Scientist: A tryptophan sits in a loop at this site on a DUF488 family protein from Pseudomonadota. The target sequence is: MPREPLIGTFRIGDPGRESDGLRIAATRRPPRGVAKERWTKDGWFDVWLPVIAPSTELLAAHRRLLGEDATWRRFARAYRAEMEKLEPRQTIAFLAHLGQRMRISVGCYCEDEAHCHRSLLRRAIEQRIPGA

The starting nanobody, numbered sequentially along its chain, is: QVQLVESGGGLVQAGGSLRLSCAASGSENDFGRMGWYRQAPGKERELVAAISNSGSTRYADSVKGRFTISRDNAKNTVYLQMNSLKPEDTAVYYCNFFKGDDDDFEGEVELYWGKGTPVTVSS

Co-folded model of the target and the binder:
Amino acid sequence: MPREPLIGTFRIGDPGRESDGLRIAATRRPPRGVAKERWTKDGWFDVWLPVIAPSTELLAAHRRLLGEDATWRRFARAYRAEMEKLEPRQTIAFLAHLGQRMRISVGCYCEDEAHCHRSLLRRAIEQRIPGA
Amino acid sequence: QVQLVESGGGLVQAGGSLRLSCAASGSENDFGRMGWYRQAPGKERELVAAISNSGSTRYADSVKGRFTISRDNAKNTVYLQMNSLKPEDTAVYYCNFFKGDDDDFEGEVELYWGKGTPVTVSS
Repeated sequence: MPREPLIGTFRIGDPGRESDGLRIAATRRPPRGVAKERWTKDGWFDVWLPVIAPSTELLAAHRRLLGEDATWRRFARAYRAEMEKLEPRQTIAFLAHLGQRMRISVGCYCEDEAHCHRSLLRRAIEQRIPGA
Repeated sequence: QVQLVESGGGLVQAGGSLRLSCAASGSENDFGRMGWYRQAPGKERELVAAISNSGSTRYADSVKGRFTISRDNAKNTVYLQMNSLKPEDTAVYYCNFFKGDDDDFEGEVELYWGKGTPVTVSS
């Protein structure tokens, strides 16, 4: 039976749970008004990692088309394509190995996980977890 | 435009209780995180408690077991029940609301602060 993956998700702003492990913000921007020194201390997240966030261009295109299921599928396809570029691909491979050794969680601002790139990112990491 | 209005502060004897309230005015709703910070004279502002939309909470170690944060989403209001108050709890208490609906194209995520309500705990 496959091992349960150690990859979680969270919404930025949730105070954080011990079960989240290392909390990684996969966003284009960190939250405005939150000093970097407060990220871990005040339970926002541990590290900001924009390389695995959607590009500015993709976010802008998605914003213009909000509210349609076809829009989500288009966004998901584009995001997956962006994450196959060298730097995000290598980062995701690293996170897959890290997730075998410690609990990690990837987060973004969106309330609805099912329609947020963090669900796609979690899946991409899980798919690269080495065989047991 | 969001304005946060705090109430419930004041002077209380050690061992006493206070209940702070903070409500958001305006048309904004659906806040993801609500919280309380405090700042004593000459000290940095510190997180006291935070609560997520789903009710998950976080407390500073110094207040665990004595303070309880809660929220009423219908009223866009956060509360802080402060029991067994000590002189070291003396500070100005600020509420804080975080919207954070999506990854902003320009990097804008809205974090709102109240004006603060003073709490003095006398021995």

How does it meet that tryptophan?

Colleague: Binder Arg33 in CDR1, with Phe98 and Leu111 in CDR3, lies against target Trp44. Framework Tyr37 hydrogen-bonds to target Asp42, while CDR3 acids pair with target Arg32 and Arg63. All structures and binding outcomes here are computed predictions, with nothing measured.

Scientist: For binding, is Asp30His+Arg58His+Leu111Met an improvement or a regression from the start?

Colleague: A large predicted regression. At framework position 58, the shorter histidine keeps target Pro15 but loses Asp42, Gly43 and the hydrogen bond to Lys41's backbone. Met111 still meets target Trp44, and position 30 has no stable contact either way. No edit can be blamed alone.

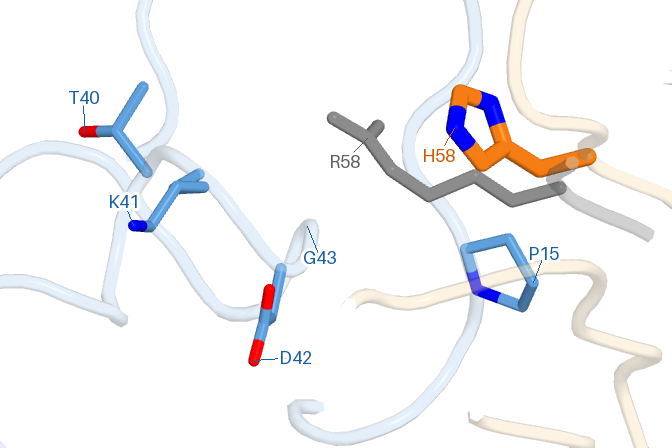
Arg58His near target Pro15, Lys41 and Asp42, with the old side chain gray, the new orange and target residues blue. The close-ups each come from a single predicted structure, whose polar contacts are dashed; the description keeps to bonds found in a majority of the models.

Scientist: Ala50Gly+Asp104Glu: keep or toss?

Colleague: Toss; predicted binding worsens greatly. The longer acid at CDR3 position 104 loses the salt bridge to target Arg63 despite keeping its charge. Gly50 gives up a faint contact with target Pro15 and may loosen CDR2.

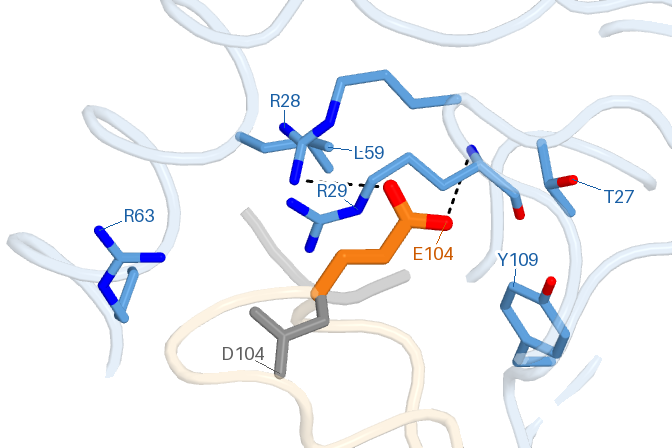
Asp104Glu near target Arg28, Leu59 and Arg63.

Scientist: Does Arg33Lys+Asp103Thr+Phe105His compromise recognition?

Colleague: Yes, severely, in the prediction. Originally, Arg33 bonds to target Asp42's backbone, and in CDR3, Asp103 bonds to target Arg28's backbone and Phe105 meets target Thr56. This candidate cannot be placed reliably, so its new contacts are unknown.

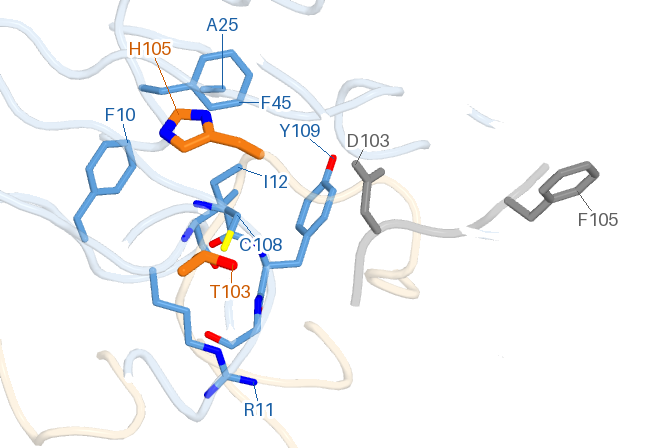
Phe105His+Asp103Thr laid onto the earlier pose, with target Phe10, Arg11 and Tyr109.

Scientist: Is Ser52Tyr+Phe98Gln+Gly107Gln predicted to be the better binder?

Colleague: No, predicted far worse, with no dependable pose. Ser52 in CDR2 originally meets target Asp14, and Gly107 grazes target Arg32. Phe98 sits among target Pro31, Trp44 and Tyr109, rings that probably suit a polar amide poorly.

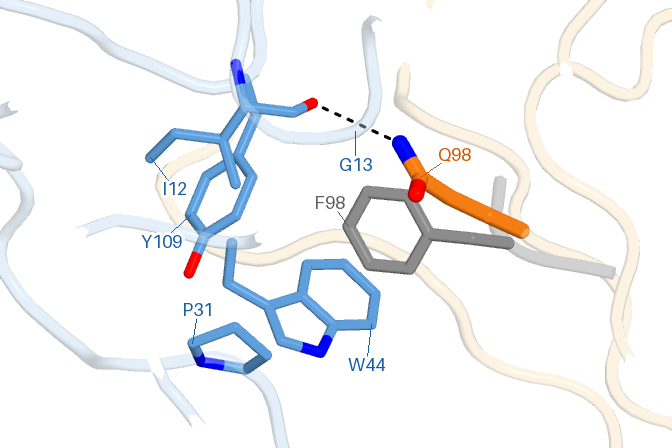
Phe98Gln near target Pro31, Trp44 and Tyr109.

Scientist: Is Phe98Asn+Asp103Glu+Val109Asp an improvement or a regression?

Colleague: A large predicted regression, again with uncertain placement. Binder Phe98 and Val109 both cover target Pro31 and Tyr109 in the incumbent. Burying an amide and an acid there could be costly, since both must shed water.

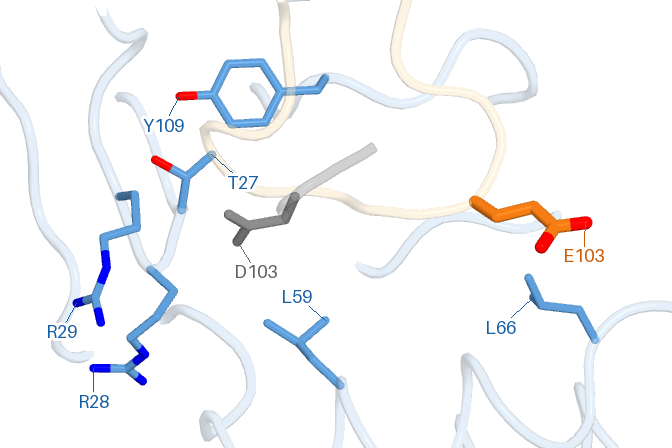
Asp103Glu laid onto the earlier pose, near target Thr27, Arg28 and Tyr109.

Scientist: Keep or toss Phe98Gln+Asp101Phe+Phe105Leu?

Colleague: Toss; modelled binding worsens. The pose shifts, with Phe101 against target Arg11 and Tyr109, and position 105 trading target Thr56 for Leu59, His62, Phe75 and Cys110. Gln98 retains only target Trp44, a loss the new CDR3 packing may not offset.

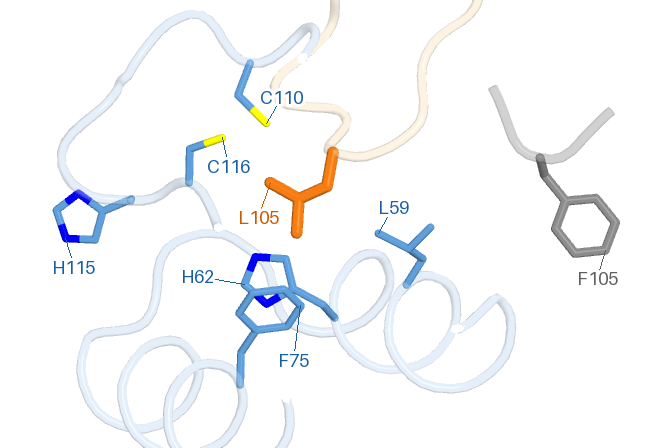
Phe105Leu near target Leu59, His62 and Phe75, with the old binder laid onto the new pose.

Scientist: Does Arg33Asn+Asp103Lys+Leu111Val compromise recognition?

Colleague: Yes, predicted recognition falls sharply. In a shifted pose, Asn33 bonds to target Gly13 but loses Trp44 and Asp42, and Lys103 finds no lasting partner. Val111 gains a backbone bond with target Arg32, but binder Tyr37 and Arg58 lose their hydrogen bonds.

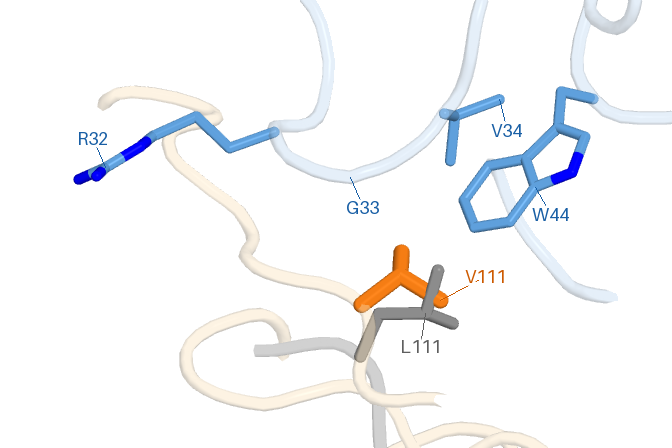
Leu111Val near target Arg32, Val34 and Trp44.

Scientist: Is Arg33Thr+Asn53His+Leu111Glu expected to bind better?

Colleague: No, predicted far worse, and its placement is unreliable. Asn53 in CDR2 only skims target Arg11 and Glu111, but the other edits replace side chains lying against target Trp44. A short threonine and a charged glutamate plausibly cover that ring poorly.

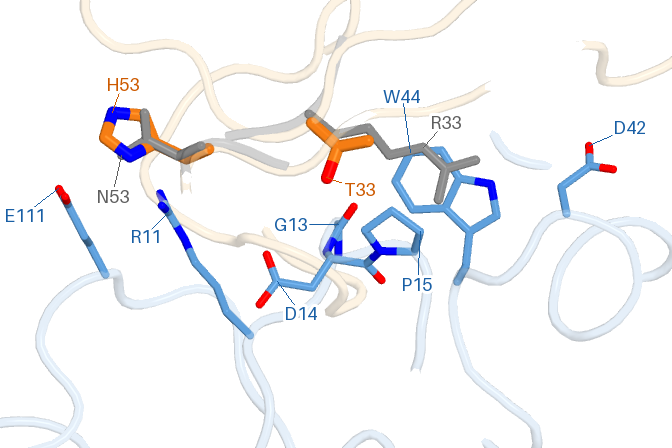
Arg33Thr+Asn53His laid onto the earlier pose, near target Arg11, Asp42 and Trp44.

Scientist: Is Phe105Pro+Glu108Ile+Val109Ala an improvement or a regression?

Colleague: A predicted improvement, and it becomes the incumbent. Position 105 leaves target Thr56 for Leu59, Ala60 and Arg63, and proline may stiffen CDR3. Ile108 forfeits the salt bridge to target Arg32, but Ala109 bonds to that residue's backbone while preserving its own packing. Binder Asp102 also gains a bond to target Tyr109's backbone. The credit belongs to the set.

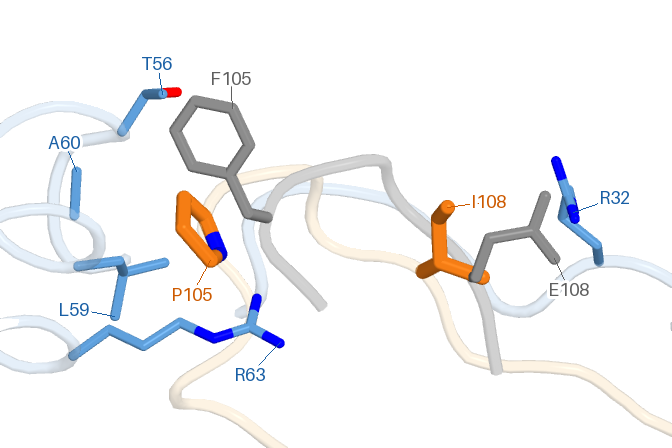
Phe105Pro+Glu108Ile near target Arg32, Leu59, Ala60 and Arg63.

Scientist: Asn53Ile+Ser56Leu+Pro105Lys: keep or toss?

Colleague: Toss; predicted binding worsens. Lys105 only brushes the target around Ala60 and Arg63, where proline sits snugly, which may explain the drop. In CDR2, Ile53 stays peripheral and Leu56 keeps target Pro15, while Ser52 loses target Asp14.

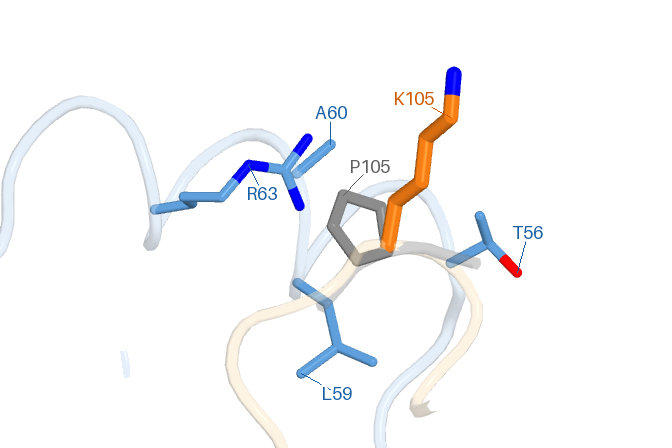
Pro105Lys near target Thr56, Leu59, Ala60 and Arg63.

Scientist: Does Arg33Tyr+Asp103Glu+Pro105Gln compromise recognition?

Colleague: Yes, greatly, as modelled. Tyr33 still covers target Gly13 and Trp44 but lacks arginine's bond to Asp42. Gln105 exchanges proline's packing for a backbone hydrogen bond to target Arg63, and position 103 remains marginal. Binder Asp102 also loses target Cys108 and Tyr109.

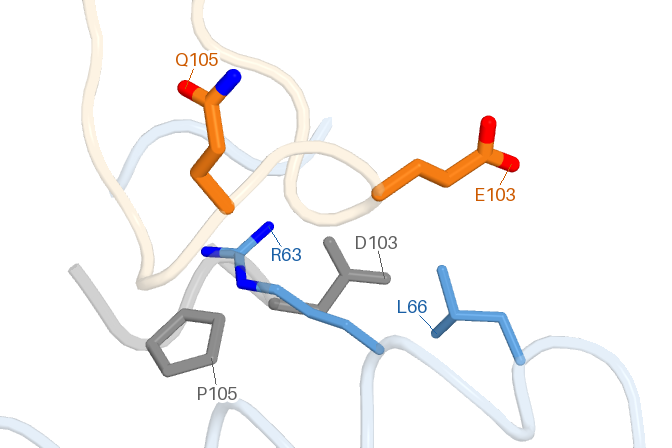
Pro105Gln+Asp103Glu near target Arg63 and Leu66, with the old binder laid onto the new pose.

Scientist: Is Gly100Ile+Asp101Tyr+Asp104Arg predicted to beat the incumbent?

Colleague: No, predicted comparable, so the incumbent stays. In CDR3, Ile100 settles against target Tyr109, Tyr101 has no stable partner, and Arg104 loses the salt bridge to target Arg63. Added packing may balance that loss, or the bridge may matter little.

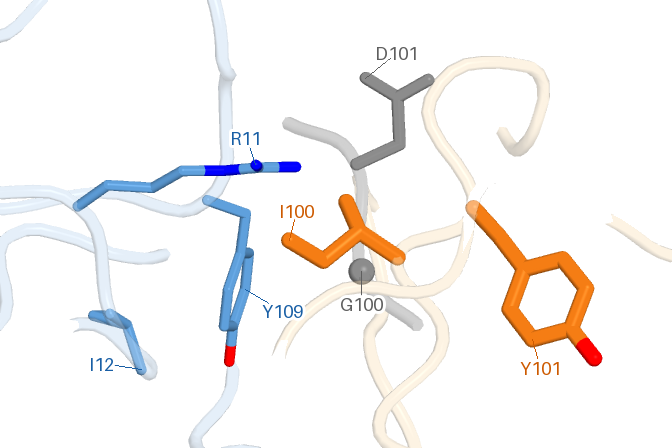
Gly100Ile+Asp101Tyr near target Arg11, Ile12 and Tyr109.

Scientist: Is Phe98Trp+Asp102Ile+Pro105Leu an improvement or a regression?

Colleague: A large predicted regression. Trp98 and Leu105 keep their predecessors' partners, but Ile102 loses hydrogen bonds to the backbone of target Tyr109 and Cys110. Binder Ala109 also loses target Pro31 and Arg32, so extra bulk may be displacing CDR3.

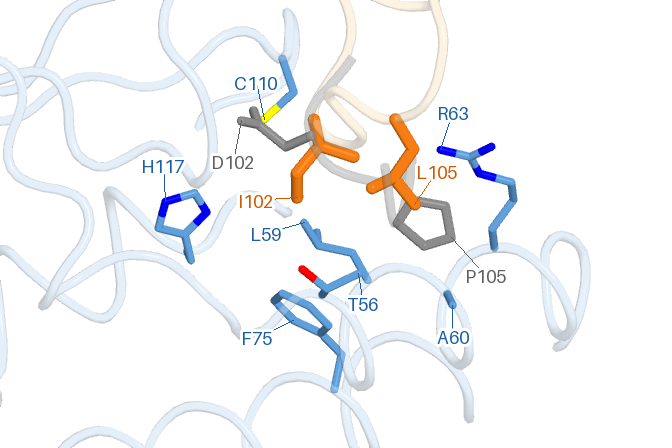
Asp102Ile+Pro105Leu near target Leu59, Arg63, Cys110 and His117.

Scientist: Keep or toss Ser52Val+Asp102Thr+Asp103Ala?

Colleague: Either; predicted binding is about the same, and the incumbent stays. Position 52 moves from target Asp14 to Pro15, and Ala103 just grazes target Arg63. Thr102 loses aspartate's bonds to the target backbone, suggesting that they are dispensable.

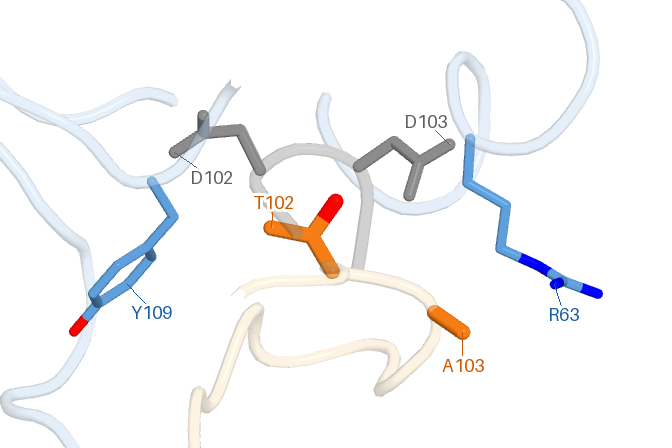
Asp102Thr+Asp103Ala near target Arg63 and Tyr109, with the old binder laid onto the new pose.

Scientist: Does Asn53Gly+Phe98Leu compromise recognition?

Colleague: No, predicted recognition improves, and both edits carry forward. Leu98 keeps target Trp44 and Tyr109 while exchanging Pro31 for Ile12. A smaller hydrophobic side chain may fit better there. Gly53 hardly reaches target Arg11, but could contribute by relaxing the CDR2 backbone.

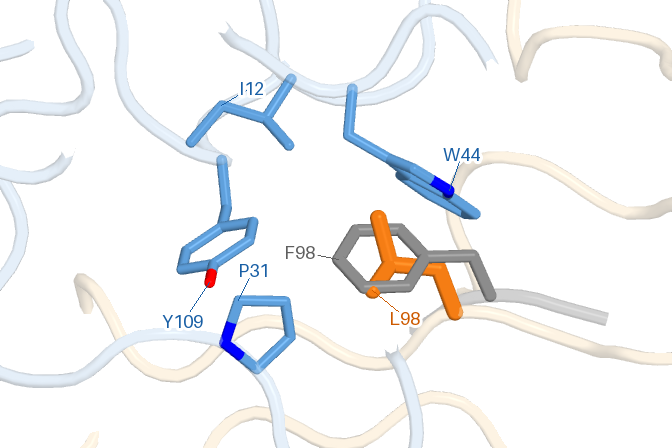
Phe98Leu near target Ile12, Pro31, Trp44 and Tyr109.

Scientist: Is Arg58Ser+Gly100Leu+Asp102Leu predicted to be the better binder?

Colleague: No, predicted comparable, leaving the incumbent in place. Ser58 loses target Asp42, and Leu102 loses the bonds to target Tyr109 and Cys110. Leu100 now leans on that tyrosine, perhaps compensating. Neither binder Arg58 nor Asp102 looks essential here.

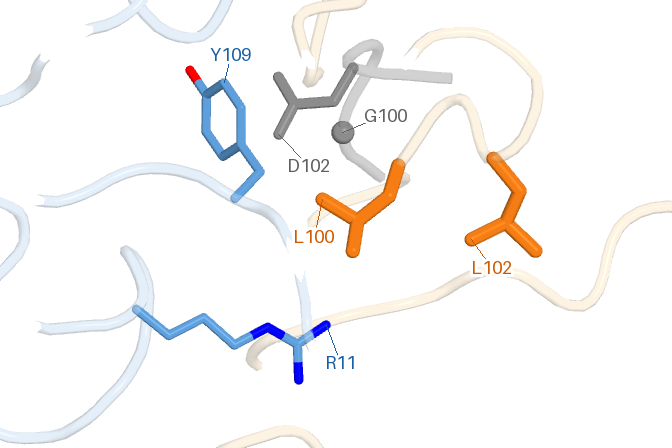
Asp102Leu+Gly100Leu near target Arg11 and Tyr109, with the old binder laid onto the new pose.

Scientist: Is Gly32Ala+Asp104Ser an improvement or a regression?

Colleague: A predicted regression. Position 104 switches its backbone hydrogen bond from target Arg28 to Arg63. Ala32 adds a methyl beside target Arg11, Ile12 and Gly13, and binder Asp30 approaches target Glu111. A nudge to CDR1 that brings like charges together might be responsible.

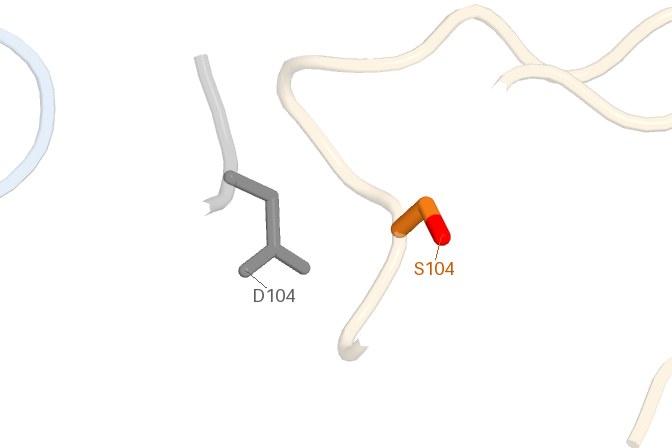
Asp104Ser, with the old binder laid onto the new pose and no target residue close enough to draw.

Scientist: Ser56Leu+Lys99Leu+Asp104Ser: keep or toss?

Colleague: Keep; predicted binding improves. Leu56 still meets target Pro15, CDR3 position 99 has no stable contact either way, and Ser104 loses the bond to target Arg28. Those contacts hardly explain the gain, though elsewhere binder Tyr37 gains target Arg38 and binder Glu106 forms a salt bridge with target Arg32. Ser56Leu and Asp104Ser also occur in losing candidates, so accompanying edits seem to matter.

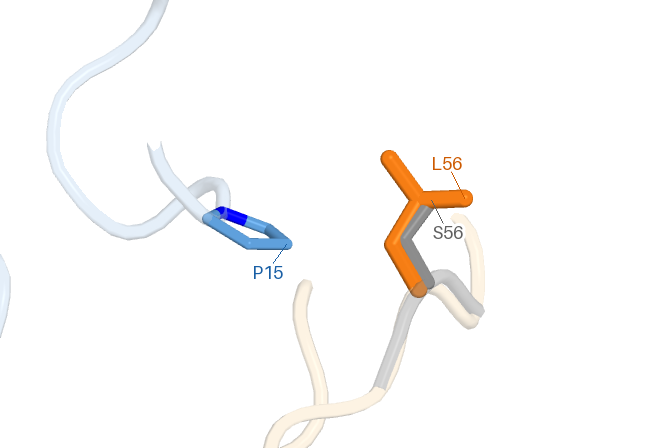
Ser56Leu beside target Pro15.

Scientist: Which design is best overall?

Colleague: That candidate, predicted to bind far better than the start. It carries Asn53Gly+Ser56Leu+Phe98Leu+Lys99Leu+Asp104Ser+Phe105Pro+Glu108Ile+Val109Ala, and its sequence is: QVQLVESGGGLVQAGGSLRLSCAASGSENDFGRMGWYRQAPGKERELVAAISGSGLTRYADSVKGRFTISRDNAKNTVYLQMNSLKPEDTAVYYCNFLLGDDDSPEGIAELYWGKGTPVTVSS

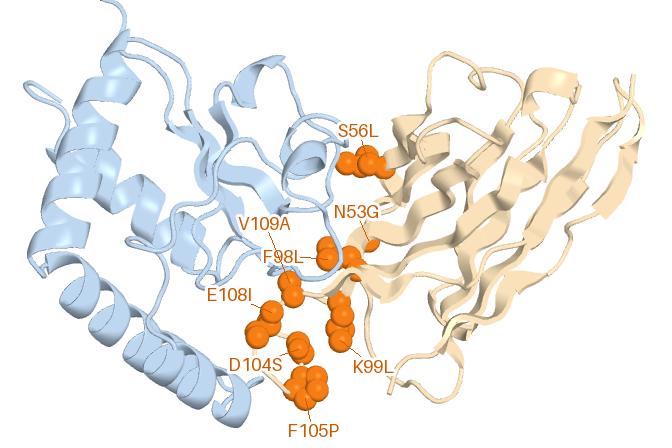
The final complex, with the target pale blue, the binder pale orange and side chains that differ from the start as orange spheres.

Scientist: What does this target want from a binder?

Colleague: The predictions favor covering target Trp44 with binder Arg33, Leu98 and Leu111, with that arginine and Tyr37 also hydrogen-bonding to target Asp42. They favor a CDR3 running along the target's Pro31 to Val34 loop, where binder Ala109 and Leu111 make backbone bonds with target Arg32 and binder Glu106 pairs with its charge. Proline is favored at 105, perhaps for loop shape, since its direct packing does not persist in the final complex.

Binder positions 58 and 102 to 104 accept quite different side chains in some combinations. The predictions argue against replacing Arg33, Pro105 or Leu111, putting polar residues or tryptophan at 98, or placing an acid at 109. Because every candidate combines edits, each of these preferences remains an inference.